The KRAB domain of human zinc finger protein 26 poses a problem of mixed chemistry. Its binding site spreads aliphatic and aromatic side chains across helices and loops, among acidic residues and stretches of exposed backbone. A binder has to cover the nonpolar surface while compensating any polar group it takes away from water.

Target sequence: LSFKDISMEFTWDEWQLLDSTQKYLYRDVILENYHNLISVGYHGTKPDLIFKLEQGEDPWIINAKISRQSCP

Starting minibinder, 76 residues: MSEKEIKEKAEKIGKEIADAVSSYVKAGDQLQAMKEVNNRIKYMRDNGYFGDEKNSSNRKFAIRTFLIALEYVRKQ

The predicted pose of the binder on its target:
């Protein structure tokens, strides 16, 4: 059993099809599944997806914002 | 497909998937239940159960079905 077995990745276009309630459900379930995976002894590195969800960021907003828009 | 039709079908199929994996949840194997939900959704998408997913309405149908199944598994 691995994190990929209990998660599903969406493309940016697919993510845009979700409403806010669905986005919260996805976030809540994925975080819970990761926590359960750790509880049964999984010792892999934390996925970037989990890190972003913990920070409250959209998991798919990484492309255009990565480098130069860091300072307002 | 209309938004109403997508919602109704996604709810029906999502609940059916959740019911199908309920034995894993009852046995305390929630991670296996989640894995089985993922496998069923992937199987259905691969075999065209949600229609041609080049059409965004059909992709929305598949994604909503998946999320509803997850919701019901968590609730039992």
């Amino acid at each position: 059993l691995s994190f990929k077995d209990i998660s599903m990745e969406f493309t940016w276009d697919e993510w845009q099809l979700l409403d806010s309630t669905q986005k919260y459900l996805y976030r809540d379930v994925i975080l819970e599944n990761y926590h359960n995976l750790i509880s049964v002894g999984y010792h892999g590195t934390k996925p970037d997806l989990i890190f972003k969800l913990e920070q409250g960021e959209d998991p798919w907003i990484i492309n255009a914002k990565i480098s130069r828009q860091s300072c307002p | 497909m209309s938004e109403k039709e997508i919602k109704e079908k996604a709810e029906k199929i999502g609940k059916e998937i959740a019911d199908a994996v309920s034995s894993y949840v009852k046995a305390g194997d929630q991670l296996q239940a989640m894995k089985e939900v993922n496998n069923r959704i992937k199987y259905m998408r691969d075999n065209g159960y949600f229609g041609d997913e080049k059409n965004s309405s059909n992709r929305k149908f598949a994604i909503r079905t998946f999320l509803i199944a997850l919701e019901y598994v968590r609730k039992q």

Every interface here is generated by a model, and every effect on binding is predicted from those structures rather than measured. Target residues are always identified as such, and all others belong to the binder.

The starting design, which serves as the current lead until a step improves on it, meets the target with helices 2 and 3. On helix 2, L31 and M34 flank target I6, and N38 hydrogen-bonds to the nearby backbone. On helix 3, I63, F66, L67 and L70 cover nonpolar surface, while R64 and R74 pair with acidic side chains.

Step 1 is L70Y, which, per the model, probably does not alter affinity for the target. The leucine on helix 3 rests against target V29. Tyrosine keeps that contact and adds a hydrogen bond to the backbone of target I6. Meanwhile, M34 loses target I6 and N33, and L31 loses target L37, so looser packing along helix 2 may offset the new bond. The mutation is set aside.

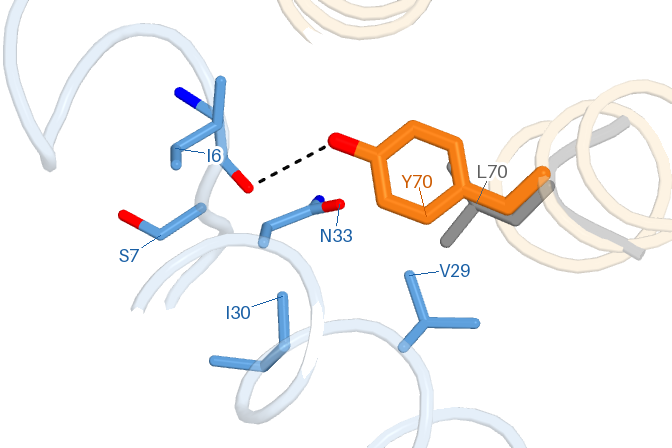
L70Y near target I6, S7 and V29, with the old side chain in gray, the new one in orange and target residues in blue. In every panel, a dashed line is a polar contact in that particular model; the description keeps to bonds found in a majority of the models.

In step 2, once K35L is introduced, the design is predicted to become a weaker binder. Both side chains lie against target L1 and D5 from helix 2, so the local contacts do not explain the loss. Farther away, R64 gives up its salt bridge to target D19, and L67 leaves target Y26. Leucine may be poorly suited to a partly polar spot beside an aspartate. K35 stays.

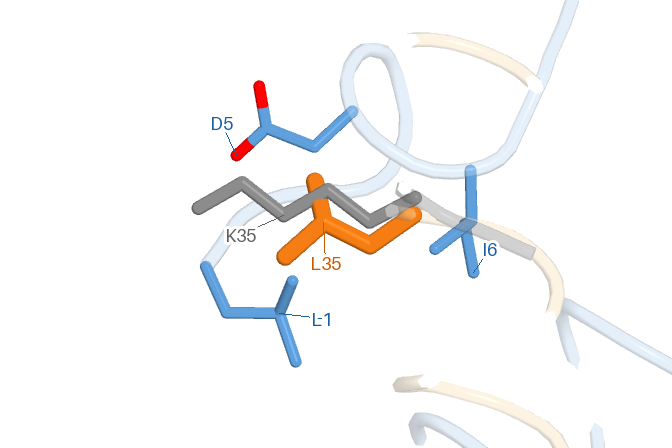
K35L beside target L1, D5 and I6.

The computed outcome of step 3, R45K+K60F, is no real change in binding. On helix 2, R45 forms a salt bridge with target E14, whereas lysine only grazes target M8. On helix 3, phenylalanine extends the contact of position 60 from target L17 to target D13 and E14 as well. Added packing plausibly balances the lost charge pair, and neither mutation is kept.

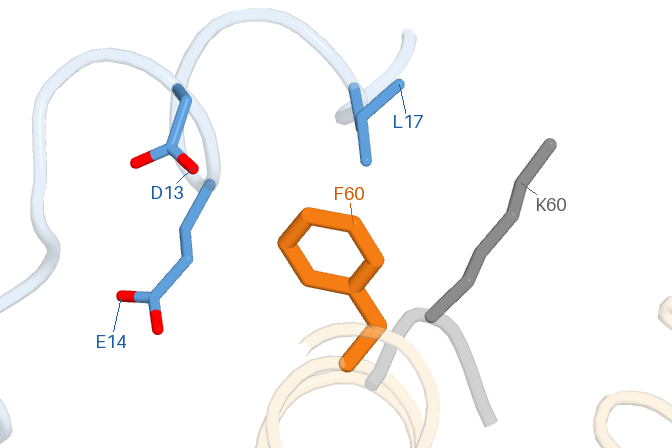
K60F with target D13, E14 and L17.

Step 4 modifies the binder through F66H+L70Y, and its predicted affinity rises. F66 on helix 3 touches target M8 and F10, while the smaller histidine retains only target M8. Y70 now lies against target M8 and I30 in addition to V29, and hydrogen-bonds to the backbone of target S7. Since L70Y alone is neutral, histidine may give the tyrosine room to settle, although F66H is not tested alone and could contribute on its own. The double mutant becomes the current lead.

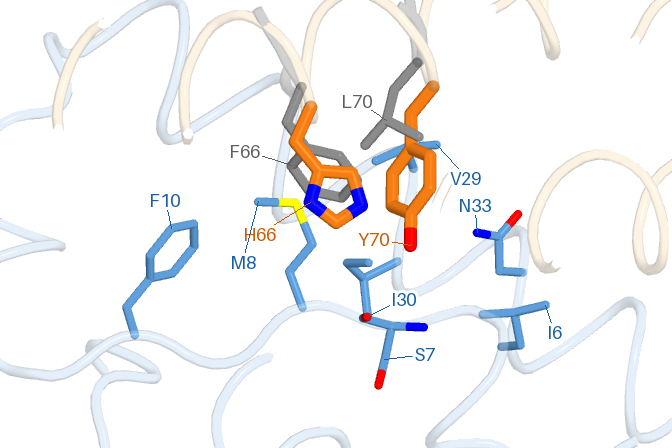
F66H+L70Y among target S7, M8, F10, V29 and I30.

Per the model, N38Q in step 5 probably leaves affinity unchanged. Asparagine hydrogen-bonds to the backbone of target D5 and S7, and the longer glutamine also reaches that of target K4. Elsewhere, packing shifts in both directions, with L67 gaining target Q22 and L25 and I63 losing target L17. An extra hydrogen bond often yields little because it replaces one to water. The current lead keeps N38.

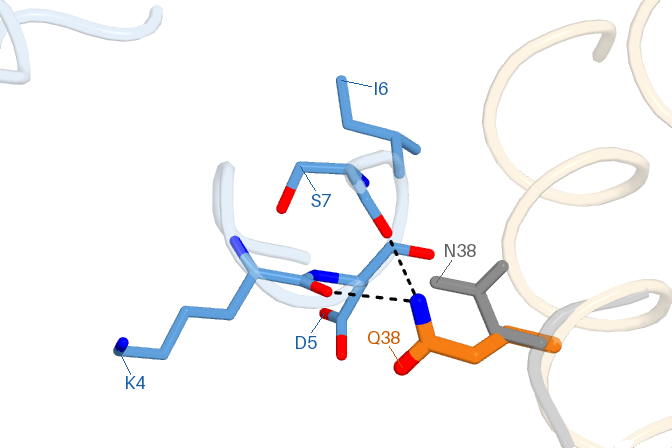
N38Q along target K4, D5, I6 and S7.

With I63H in place at step 6, the modelled binder becomes weaker. Isoleucine on helix 3 fits among target F10, E14, L17 and L18, and histidine loses the leucines. Neighbouring R64 also loses its hydrogen bonds to target L17 and Q22, and new salt bridges to target D13 and D19 do not rescue the design. A flat, polar ring seems a poor substitute for a branched hydrocarbon in this patch, and I63 stays.

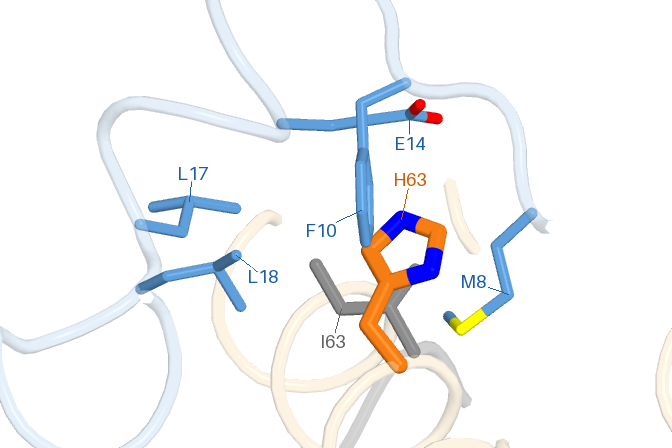
I63H amid target F10, E14, L17 and L18.

The predicted outcome of R64S, step 7, is a slight gain in binding. In the current lead, this helix 3 arginine hydrogen-bonds to target Q22 and the backbone of target L17. Serine preserves the bond to target Q22, and K60 takes over the backbone interaction. Similar polar contacts may thus come at a lower cost in side-chain ordering. R64S joins F66H+L70Y in the current lead.

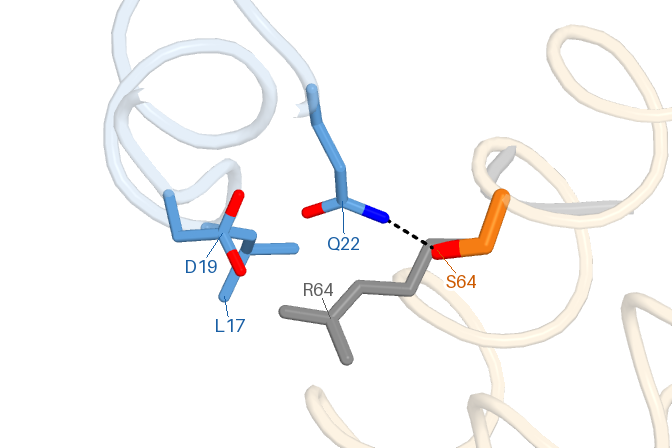
R64S near target L17, D19 and Q22.

Step 8 changes helix 3 through H66R+R74H, and computed affinity falls. Position 66 touches target M8 either way. H74 remains against target V29 and E32 and hydrogen-bonds to the latter, but the arginine's salt bridges to target D28 and E32 disappear. K60 also lets go of target L17. A shorter, mostly neutral histidine facing acidic residues is a likely cause, though the mutations are not separated. Both are dropped.

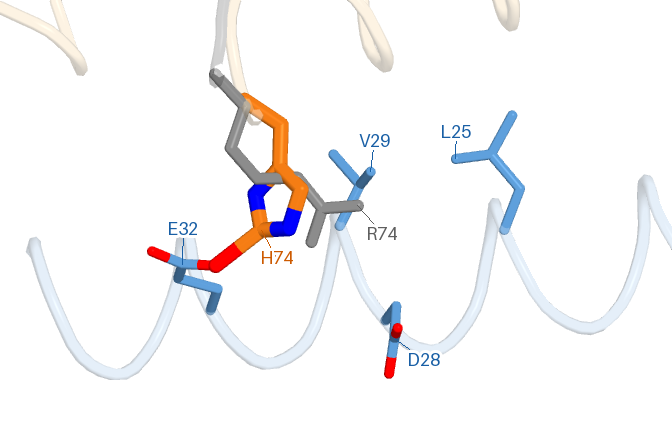
R74H facing target D28, V29 and E32.

Step 9 is Q32E, which the model suggests has no real effect on affinity. Glutamine on helix 2 only brushes target L1, and glutamate makes fuller contact with it. The new charge finds no salt-bridge partner, consistent with a peripheral position. The current lead is unchanged.

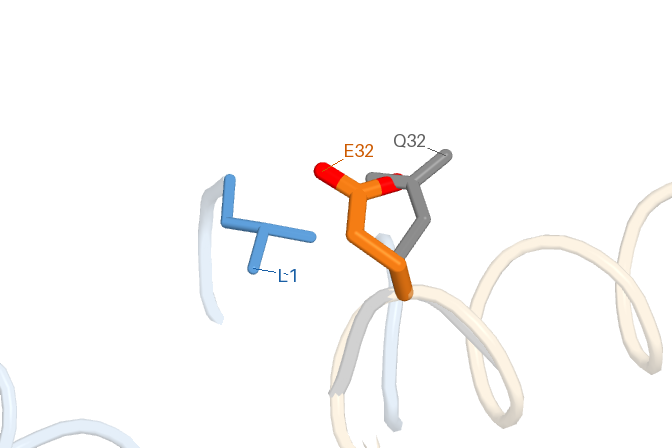
Q32E next to target L1.

Once K35R is introduced in step 10, the binder is expected to be neither tighter nor weaker. Arginine preserves both the positive charge and the contacts with target L1 and D5, while R59 slips off target L17. The larger charged group appears to offer nothing that lysine lacks here, and it is not kept.

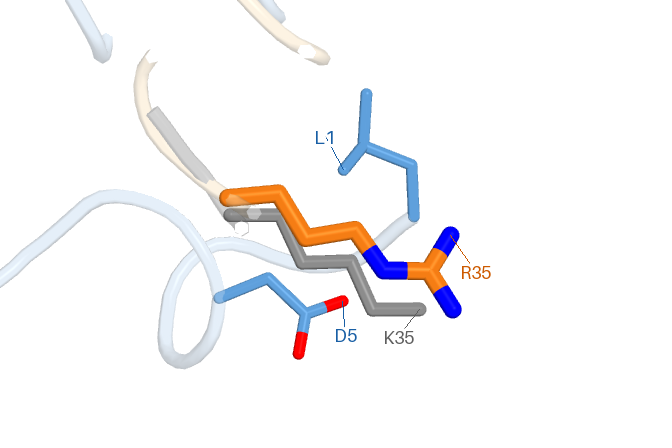
K35R beside target L1 and D5.

For S64R+I68L in step 11, the modelled outcome is no real change in binding. The restored arginine hydrogen-bonds to target Q22, as serine does, and also leans against it, but K60 loses its bond to the backbone of target L17. Position 68 on helix 3 has no lasting target contact with either side chain. The result suggests that serine's advantage is small, and the current lead stands.

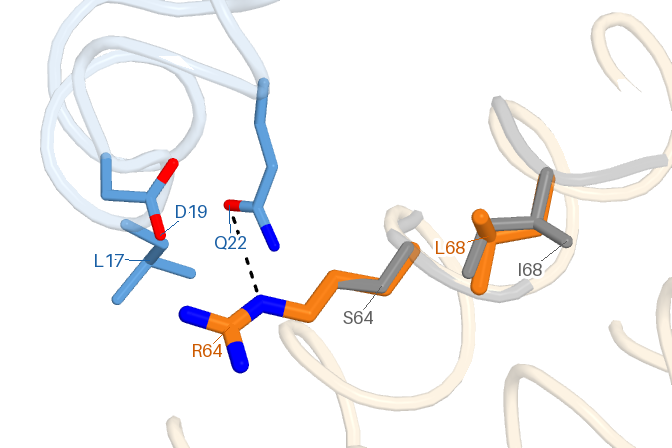
S64R+I68L with target L17, D19 and Q22.

In step 12 the binder is modified through N58A+S64R, and its predicted affinity holds steady. Neither asparagine nor alanine at position 58 on helix 3 engages the target consistently. R64 again adds packing against target Q22 while the backbone bond from K60 disappears, which looks like a roughly even trade. Neither mutation is carried forward.

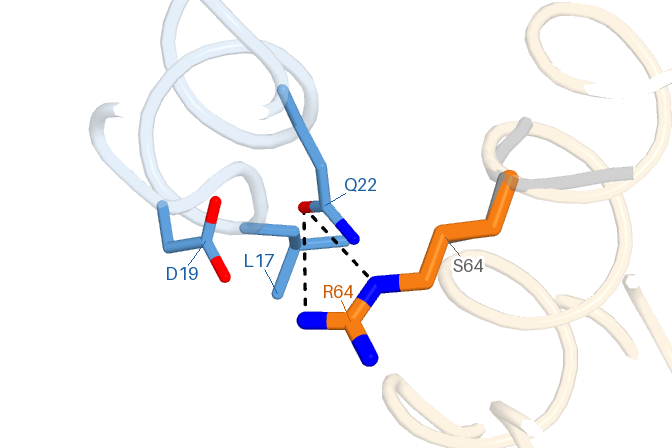
S64R alongside target L17, D19 and Q22.

Per the model, L67M in step 13 probably lowers affinity. Leucine, midway along helix 3, contacts target M8, L18 and Y26. Methionine exchanges target L18 for L25 and keeps the rest, so the contacts alone hardly explain the loss. A branched, less flexible side chain may fill this hydrophobic space at a lower entropic cost. L67 stays.

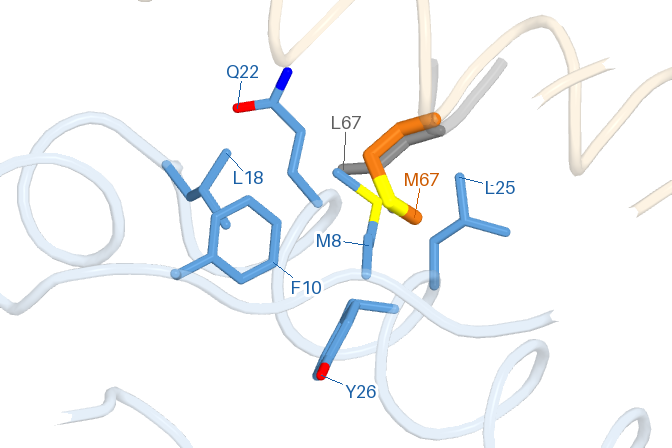
L67M among target M8, L18, L25 and Y26.

After K35D is introduced in step 14, the computed binding is neither tighter nor weaker. Aspartate still touches target L1 and D5, although it puts a negative charge close to the latter. Tolerance of this reversal argues against a need for positive charge. Taken with the leucine and arginine results, it suggests that position 35 mainly benefits from a well-solvated side chain. The current lead keeps lysine.

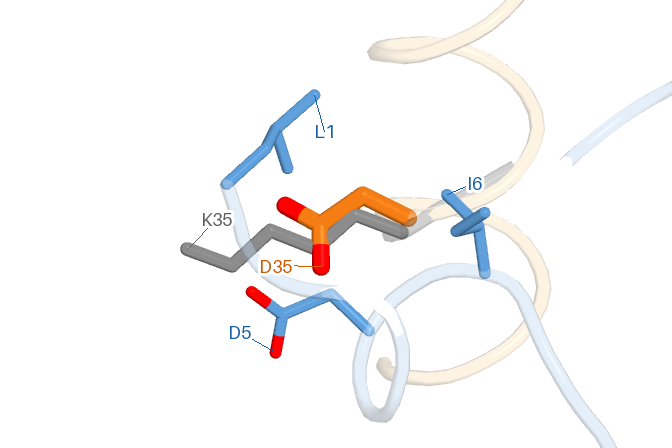
K35D near target L1, D5 and I6.

The expected outcome of N38K in step 15 is a slight gain in binding. Lysine keeps the hydrogen bond to the backbone of target S7 and trades the one at target D5 for one at target K4. Y70 gains target I6, and L67 shifts from target L18 to Q22 and L25. Glutamine makes similar additions without benefit, so lysine's positive charge near an acidic stretch of the target may be the difference. N38K enters the current lead.

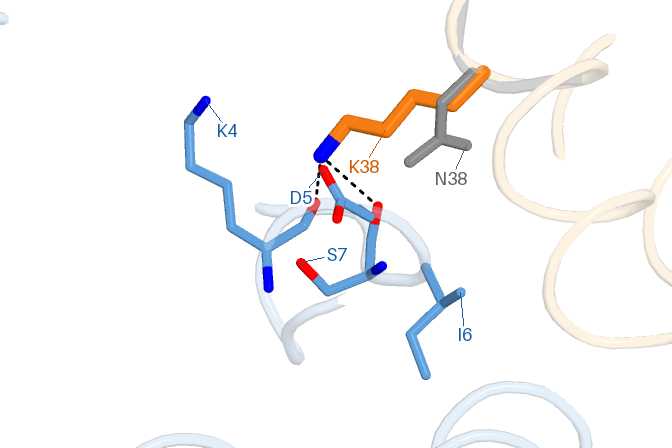
N38K along target K4, D5, I6 and S7.

Step 16 applies K35R to this new background, and modelled affinity holds steady. Arginine stays against target D5 but loses target L1, while K38 picks up a salt bridge to target E9. That added pair brings no net benefit, and position 35 again seems indifferent to which charged residue it carries. The mutation is set aside.

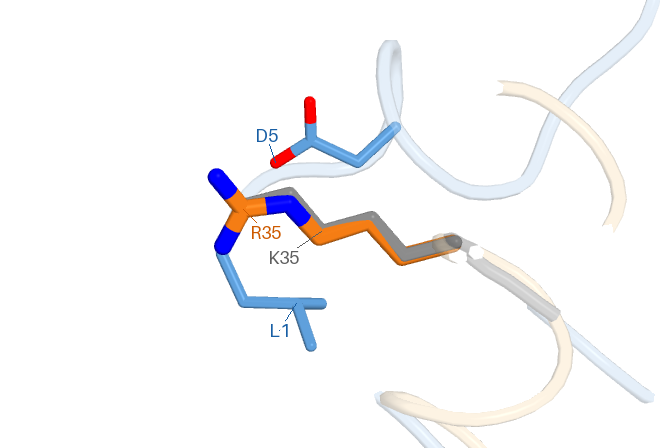
K35R with target L1 and D5.

Step 17 is A62R+S64R, which, per the model, probably lowers affinity. A62 on helix 3 has no stable target contact, whereas R62 forms a salt bridge with target E14. R64 pairs with target D19 and touches target Q22 without serine's hydrogen bond. However, R59 loses target E14 and L17, and E3 comes close to the like charge of target D19. R62 may simply displace R59 from an existing partner, though the loss cannot be assigned to either mutation alone. Both are dropped.

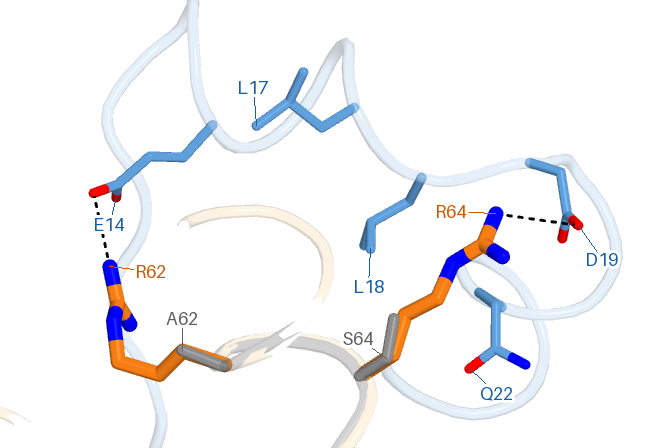
A62R+S64R facing target E14, L17, D19 and Q22.

Once Q32E+S64R is introduced in step 18, the design is predicted to become a slightly weaker binder. Position 32 loses its faint contact with target L1, and R64 rests against target Q22 without hydrogen-bonding to it. K60 loses its backbone bond to target L17, and E3 again approaches target D19. These changes fit a mild preference for serine at position 64, although Q32E may contribute in this background. The current lead stands.

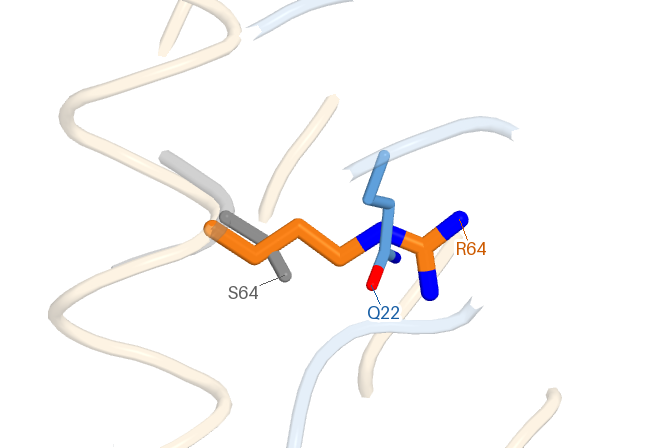
S64R beside target Q22.

The computed outcome of E71M in step 19 is no real change in binding. Glutamate and methionine both lie against target L25 from helix 3. L67 loses target Q22 and L25, R59 loses its salt bridge to target E14, and R74 gains packing against target E32. A more hydrophobic side chain here seems to redistribute contacts without improving them, and E71 stays.

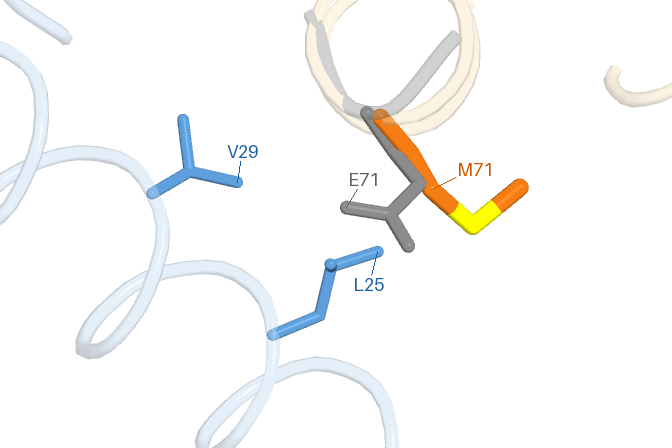
E71M near target L25 and V29.

The best design overall carries N38K+R64S+F66H+L70Y. It is predicted to bind far better than the starting design, and its interface is modelled with confidence.

Final sequence: MSEKEIKEKAEKIGKEIADAVSSYVKAGDQLQAMKEVKNRIKYMRDNGYFGDEKNSSNRKFAISTHLIAYEYVRKQ

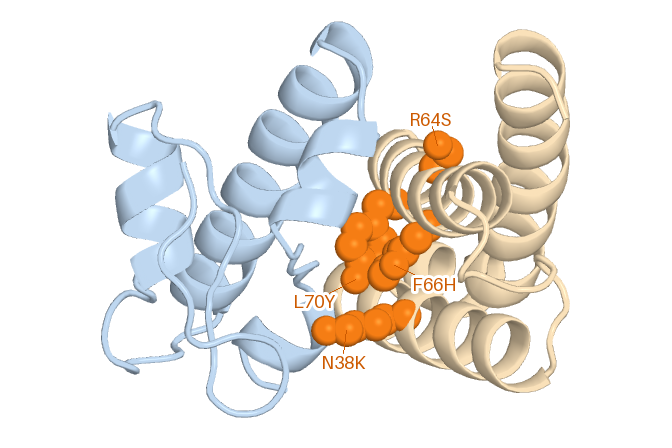
The whole final complex, with the target in pale blue, the binder in pale orange and the side chains of N38K+R64S+F66H+L70Y as orange spheres.

For this target, the predictions favor a closely fitted hydrophobic centre on helix 3. Branched aliphatic side chains suit position 63, against target F10, L17 and L18, and position 67, against target M8, L25 and Y26. Tyrosine at 70, in combination with histidine at 66, covers target I6, M8, V29 and I30. On helix 2, L31 and M34 extend the nonpolar contact around target I6, although neither is tested by mutation.

Around that centre, the predictions favor polar residues that reach the target's backbone and acidic groups. Lysine is slightly preferred at 38, by the backbone of target K4 and S7. So is serine at 64, which bonds to target Q22 while K60 holds the backbone of target L17. R59 pairs with target E14 and R74 with target D28 and E32, though neither arginine's contribution is isolated. Position 35 accepts either charge, and the substitutions tried alone at 32 and 71 make little difference.

The predictions disfavor histidine at 63, methionine at 67 and leucine at 35, as well as H66R+R74H, which removes salt bridges, and A62R+S64R, which adds them at the expense of existing contacts. A new hydrogen bond or charge pair is best judged together with whatever its neighbours give up.